# Side-chain replacements in a minibinder against a plasmid maintenance system killer protein

The target was a bacterial plasmid maintenance system killer protein.

Target sequence: MIENFKDRRLKRLYERADRSKIQADLVDKVERILARLEQALVIEDMDLPGYRLHSLKGDLKGFWSVSISGNWRVIFRFENGKARDVEMIDYH

Starting binder sequence: FEGMSKKEQIFLLDSILEAIFLENLKLRRERKALKGVDEKKVKEIEEEMKFLEELKTATRAILKKVAQ

This is the structural model for those sequences.
């Protein structure tokens, strides 16, 4: 279950169904990632083909990453069936 | 359904929950577009959303039992 967002674009999509703040070629995949993340009970539930699930290090220690497209990722904290600080980033 | 493996049952239930989530987003956009324009249709959409919430709750309960 998604508990909160760090990213206002994702918050608007989740709470208001507002797709306008996200690139049109990314928004369908972002919605599917949020749908999956809402249902996830354990982190392994996010380990789907093409998601490239992995943990992050350094300044983002404690975050997980899944791929949207290209360099775009959804990052989030996950514990006890809850996702927090959900954000999309363009990572190079 | 009973002819499916546990893994197939979980996949189907997860697919249903994903579809419910995406349909809810679609209905919320439709409601927003019709607010102040067609309030009868808005009310019908809100009833559909209530049904989806009930379906989500029931589906999650089944998923928890199957996944144990």
């Amino acid at each position: 279950m998604i508990e909160n967002f760090k990213d206002r674009r994702l918050k608007r999509l989740y709470e208001r169904a507002d797709r306008s703040k996200i690139q049109a070629d990314l928004v369908d995949k972002v919605e599917r990632i949020l749908a999956r993340l809402e249902q996830a009970l354990v982190i392994e539930d996010m380990d789907l083909p093409g998601y490239r699930l992995h943990s992050l290090k350094g300044d983002l220690k404690g975050f997980w990453s899944v791929s949207i497209s290209g360099n775009w990722r959804v990052i989030f904290r996950f514990e006890n069936g809850k996702a927090r600080d959900v954000e999309m980033i363009d990572y190079h | 359904f009973e002819g499916m493996s546990k893994k197939e049952q979980i996949f189907l239930l997860d697919s249903i929950l994903e579809a419910i989530f995406l349909e809810n987003l679609k209905l919320r956009r439709e409601r927003k577009a019709l607010k102040g324009v067609d309030e009868k249709k808005v009310k019908e959409i809100e009833e559909e959303m209530k049904f989806l919430e009930e379906l989500k709750t029931a589906t999650r309960a089944i998923l928890k039992k199957v996944a144990q």

All structures and all effects on binding reported here came from computation, and none was measured experimentally.

(1) The p.Arg28Ile variant improved predicted binding relative to the starting design, the initial baseline. In the binder's first helix, Arg28 had hydrogen-bonded to the backbone of target Tyr14 and Glu15 and rested against target Arg16. Isoleucine gave up the hydrogen bonds but lay against both Arg16 and Ala17 of the target, suggesting that compact nonpolar contact could compensate for them. The replacement was carried forward.

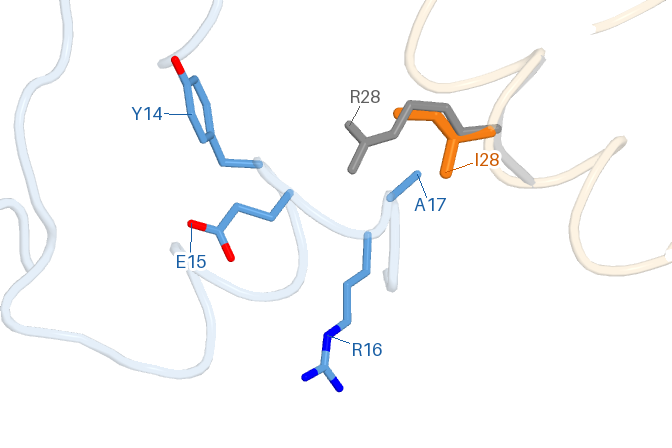
The p.Arg28Ile site, with the old side chain in gray, the new one in orange, and target Tyr14, Glu15, Arg16 and Ala17 in blue. Here and below, any dashes link polar atoms that lie close in one sampled model; the text goes by what most predictions agree on, which may be fewer bonds.

(2) Predicted engagement of the target waned with p.Phe11Glu. Neither phenylalanine nor glutamate made a persistent target contact from this first-helix position, so the contacts did not explain the loss. Phe11 was retained.

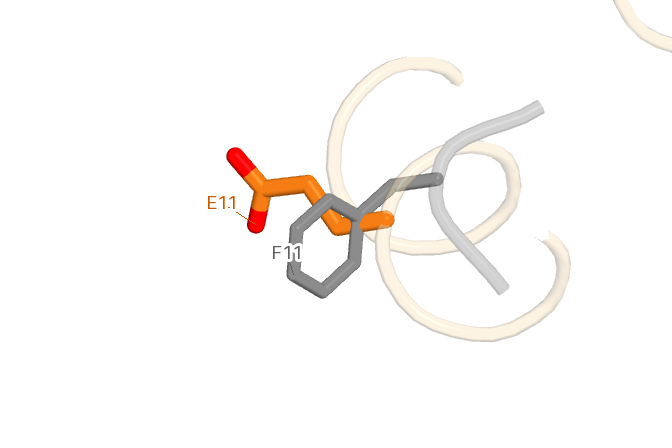
The p.Phe11Glu site, with no target residue near enough to be drawn.

(3) Placed in the baseline, p.Phe21Leu shifted predicted binding sharply downward. From the first helix, binder Phe21 had packed against a helical patch formed by target Tyr14, Leu34, Ala35 and Glu38. The leucine variant could not be positioned reliably on the target, implying that hydrophobic character alone was insufficient here. Phe21 was kept.

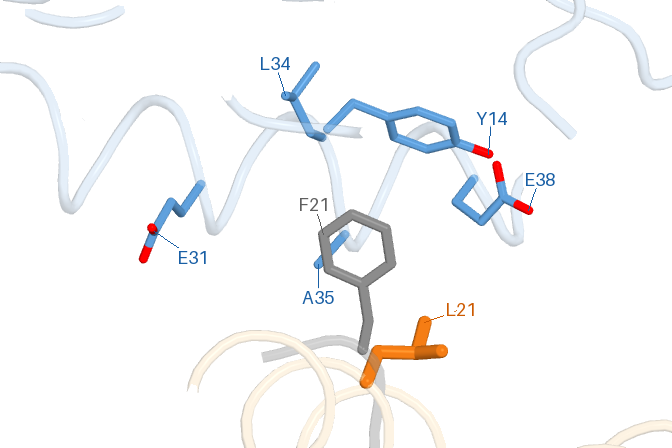
The p.Phe21Leu variant laid onto the baseline pose, with target Tyr14, Glu31, Leu34, Ala35 and Glu38.

(4) For p.Phe21Ile, the computed verdict was a large loss. The model again gave no dependable binding arrangement. The smaller, β-branched side chain probably could not span the surface that the ring had covered between target Tyr14 and Glu38. The baseline was unchanged.

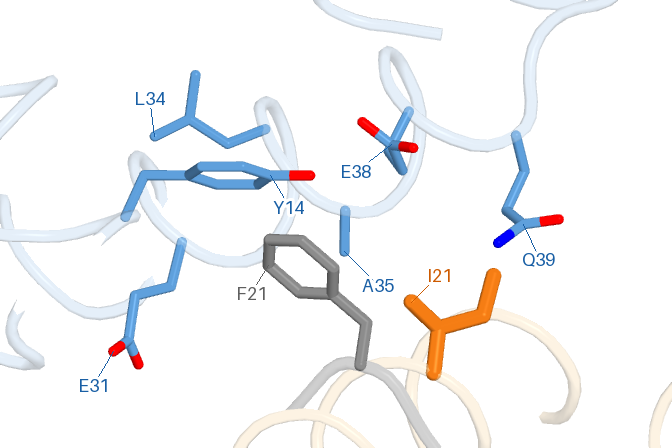
The p.Phe21Ile site with target Tyr14, Glu31, Leu34, Ala35, Glu38 and Gln39.

(5) Given p.Lys64Ile, the variant was expected to surpass the baseline in binding. Lys64, in the binder's second helix, had made no lasting target contact, whereas isoleucine met Leu41 in a target loop. Binder Arg60 also gained a hydrogen bond to the backbone of target Gln39, while binder Glu18 and Leu22 lost contact with target Ala35. Pairing an aliphatic side chain with the target leucine plausibly outweighed those losses. The replacement joined p.Arg28Ile in the baseline.

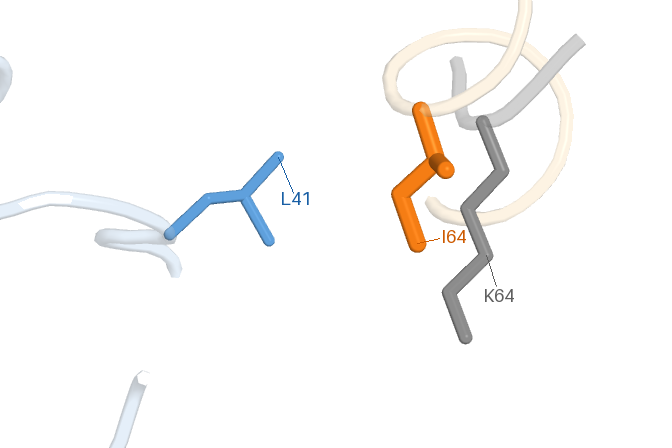
The p.Lys64Ile site with target Leu41.

(6) The p.Leu25Asn replacement yielded a binder predicted to grip the target less firmly. Leu25, in the first helix, had lain against target Ala17 and Glu31. Asparagine kept both contacts and added a hydrogen bond to Glu31, and binder Glu18 regained target Ala35. However, binder Phe21 lost target Leu34, Ile28 lost target Arg16, and Arg60 lost its bond to the target Gln39 backbone. The new hydrogen bond may not have repaid the cost of removing water from an amide. Leu25 was retained.

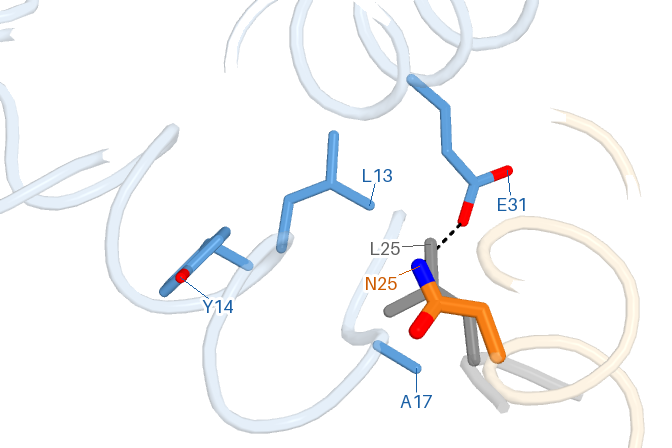
The p.Leu25Asn site with target Leu13, Tyr14, Ala17 and Glu31.

(7) The p.Ile28Trp variant greatly reduced predicted binding. Isoleucine had fitted against target Arg16 and Ala17, but with tryptophan the binder's placement became uncertain. The rigid indole was possibly too bulky for this site. Ile28 stayed.

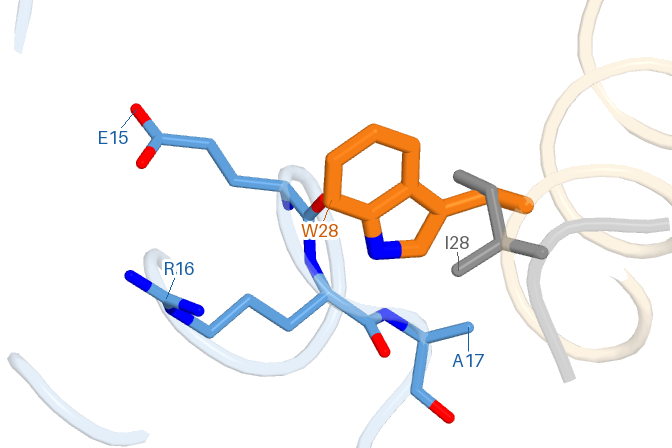
The p.Ile28Trp site with target Glu15, Arg16 and Ala17.

(8) Modelled engagement of the target weakened with p.Leu25Gln. Glutamine still touched target Ala17 and formed a hydrogen bond to the backbone of target Leu13, but it gave up leucine's packing against target Glu31. Binder Arg29 also lost its hydrogen bond to the Ala17 backbone. Both amides had thus added a hydrogen bond yet fared worse, suggesting a preference for nonpolar contact at position 25. The baseline stood.

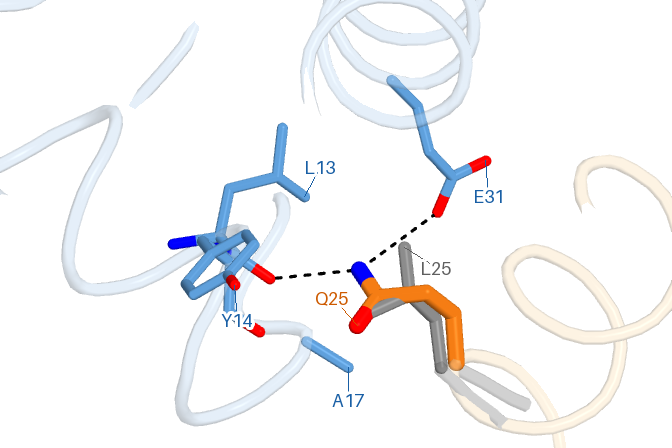
The p.Leu25Gln site with target Leu13, Tyr14, Ala17 and Glu31.

(9) Introduced into the baseline, p.Ile28Lys left predicted binding about where it was. Lysine exchanged the packing against target Arg16 and Ala17 for a hydrogen bond to the backbone of target Glu15. Position 28 therefore did not appear to require a hydrophobic residue, although the contacts did not explain why lysine matched isoleucine when arginine had not. Ile28 was kept.

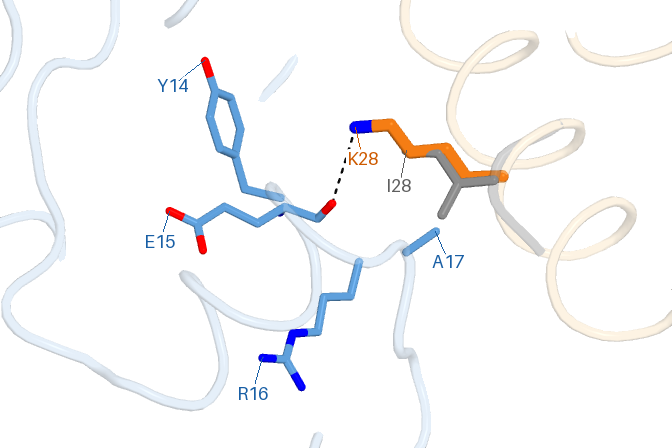
The p.Ile28Lys site with target Tyr14, Glu15, Arg16 and Ala17.

(10) Evaluation of p.Ile64Phe returned a predicted loss. Phenylalanine did not maintain isoleucine's contact with target Leu41, and binder Arg60 lost its bond to the target Gln39 backbone, while binder Glu18 and Leu22 returned to target Ala35. This reversed the contact changes of variant 5 and suggested that shape mattered as well as hydrophobicity. Ile64 was retained.

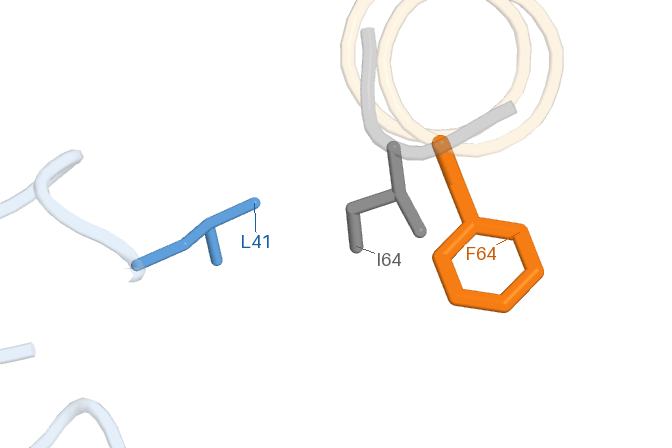
The p.Ile64Phe site with target Leu41.

(11) With p.Arg29Leu, the variant was expected to fall far short of the baseline in binding. From the first helix, Arg29 had formed a salt bridge with target Glu31, hydrogen-bonded to the backbone of target Ala17, and packed along the target loop at Ala17 and Arg19, despite the latter's like charge. Leucine only grazed Ala17. Loss of both reach and polar interactions was the likely cause, and Arg29 was kept.

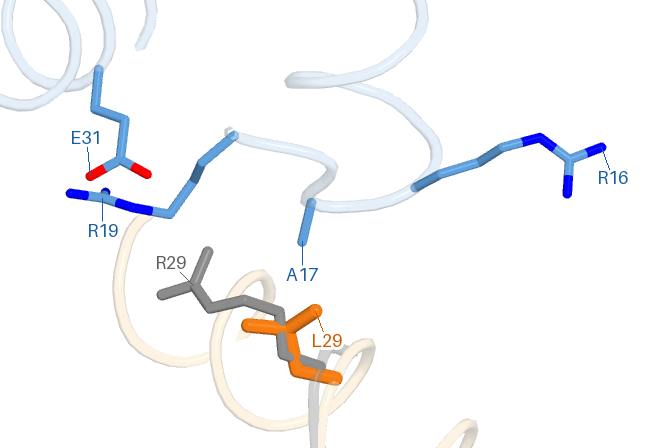
The p.Arg29Leu site with target Arg16, Ala17, Arg19 and Glu31.

(12) The p.Leu22Arg replacement gave a binder modelled to hold the target far less firmly. Leu22, in the first helix, had rested against target Glu31. Arginine formed a salt bridge with that residue but also approached the positively charged target Arg32, and binder Arg29 lost its bond to the target Ala17 backbone. Repulsion and disturbance of Arg29 may have outweighed the new ion pair. Leu22 stayed.

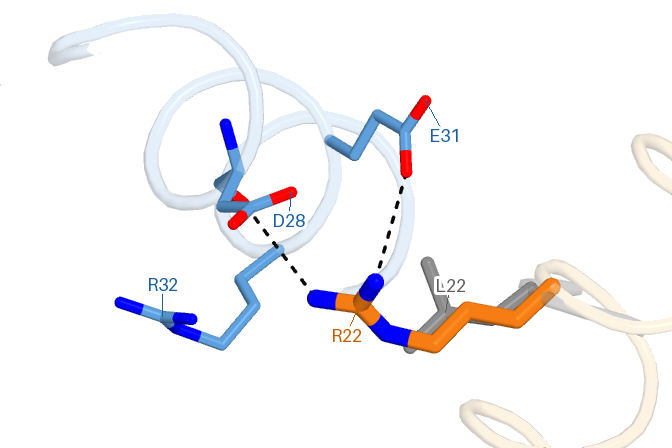
The p.Leu22Arg site with target Asp28, Glu31 and Arg32.

(13) The p.Phe21Thr variant severely reduced computed binding, and no reliable complex was obtained. Being small and polar, threonine presumably could not replace the ring's packing against target Tyr14, Leu34, Ala35 and Glu38. The replacement was not adopted.

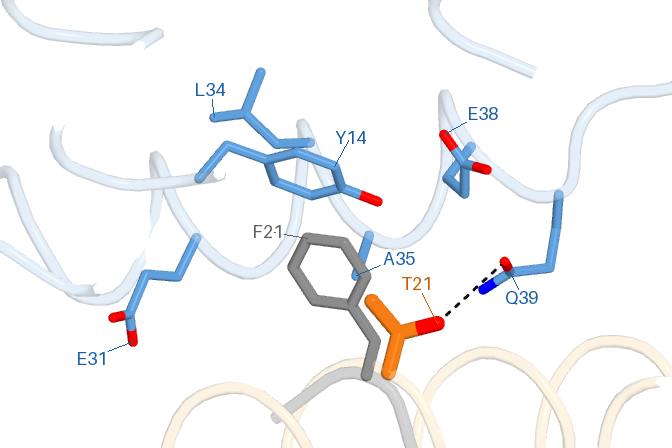
The p.Phe21Thr site with target Tyr14, Glu31, Leu34, Ala35, Glu38 and Gln39.

(14) When p.Phe21Leu was retested on the baseline that now included Ile64, predicted engagement again fell steeply. As in variant 3, the binder had no well-defined placement. The added second-helix contact evidently did not make up for loss of the aromatic ring, and Phe21 remained.

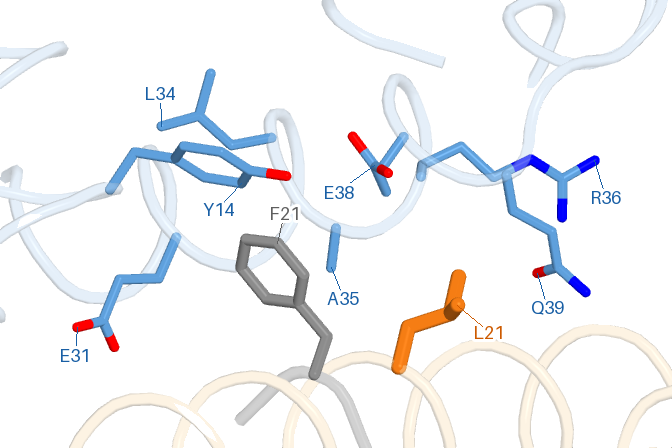
The p.Phe21Leu site with target Tyr14, Glu31, Leu34, Ala35, Arg36, Glu38 and Gln39.

(15) Placed in the baseline, p.Arg29Lys caused a large unfavorable shift in predicted binding. Lysine preserved the charge but made only marginal contact with target Ala17, with neither the backbone hydrogen bond nor the salt bridge to target Glu31. Together with variant 11, this pointed to a need for arginine's length and its guanidinium group, which can donate several hydrogen bonds at once. Arg29 was retained.

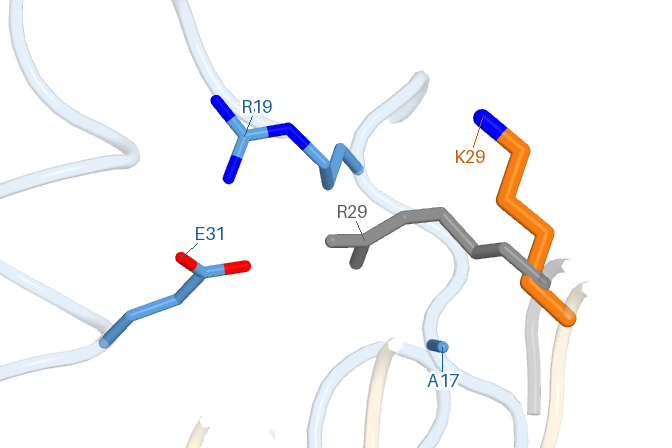
The p.Arg29Lys site with target Ala17, Arg19 and Glu31.

(16) For p.Asp14Leu, the computed verdict was a gain. Binder Asp14, in the first helix, had formed a salt bridge with target Arg36, whereas leucine packed against target Arg36, Gln39 and Asp45. Binder Glu18 took over the salt bridge and settled against target Ala35 and Arg36. Meanwhile, binder Phe21 lost target Leu34, Ile28 lost target Arg16, and Arg60 lost its bond to the target Gln39 backbone. The benefit plausibly came from broader packing while Arg36 kept an acidic partner. The replacement was carried forward.

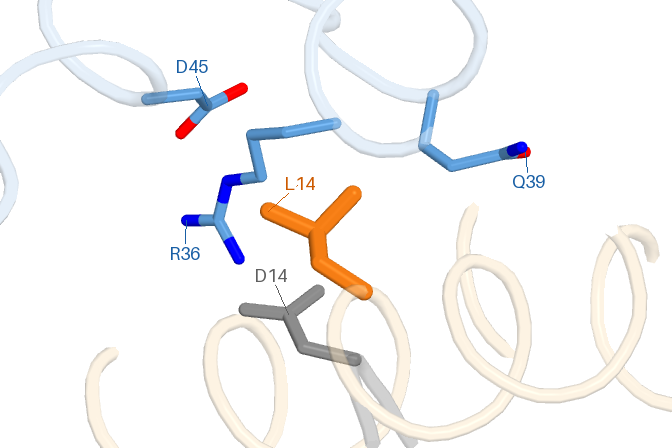
The p.Asp14Leu site with target Arg36, Gln39 and Asp45.

(17) The p.Leu25Phe replacement yielded a binder predicted to grip the target about as firmly as the baseline. Phenylalanine kept leucine's contacts with target Ala17 and Glu31 and also reached target Leu13 and Tyr14. The site seemed to accommodate a larger nonpolar group, but the extra contacts brought no clear advantage. Leu25 was kept.

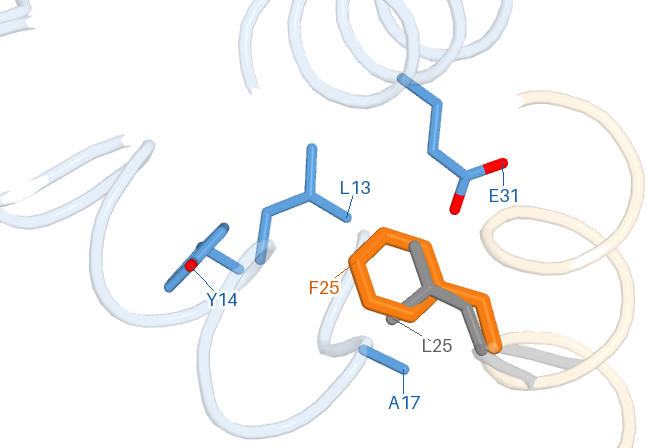
The p.Leu25Phe site with target Leu13, Tyr14, Ala17 and Glu31.

The best design overall was p.Asp14Leu/p.Arg28Ile/p.Lys64Ile. It was predicted to bind far better than the starting design, and its interface was modelled with confidence.

Final binder sequence: FEGMSKKEQIFLLLSILEAIFLENLKLIRERKALKGVDEKKVKEIEEEMKFLEELKTATRAILIKVAQ

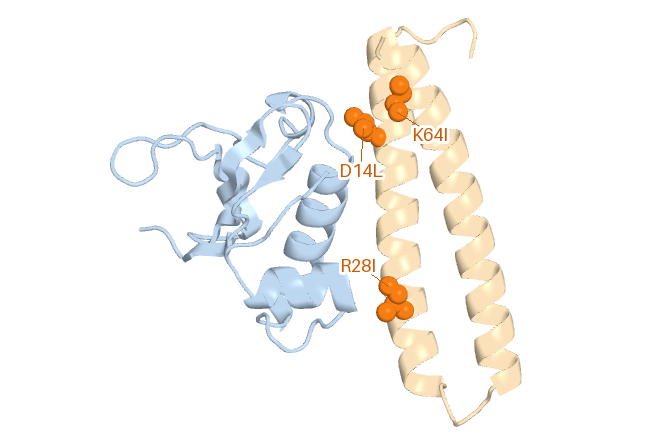
The whole final complex, with the target in pale blue, the binder in pale orange, and the side chains that differ from the start as orange spheres.

The predictions favored an interface carried mainly by the binder's first helix, with Phe21 against target Tyr14, Ala35 and Glu38, and Arg29 linking target Glu31 to the target Ala17 backbone. Neither residue tolerated any replacement tested. Around them, the models favored leucine at position 22, leucine or phenylalanine at 25, and leucine at 14, with binder Glu18 pairing with target Arg36. Position 28 accepted isoleucine or lysine. In the second helix, isoleucine was preferred at 64, although in the final model it was the adjacent binder Leu63 that contacted target Leu41.

The predictions disfavored smaller, nonaromatic side chains at binder position 21, leucine or even lysine at 29, arginine at 22 near target Arg32, and amides at 25. They also disfavored tryptophan at 28, phenylalanine at 64 and, for no reason evident from the contacts, glutamate at 11. On this charged target surface, well-fitted nonpolar side chains were often predicted to serve better than ones offering an additional hydrogen bond or salt bridge.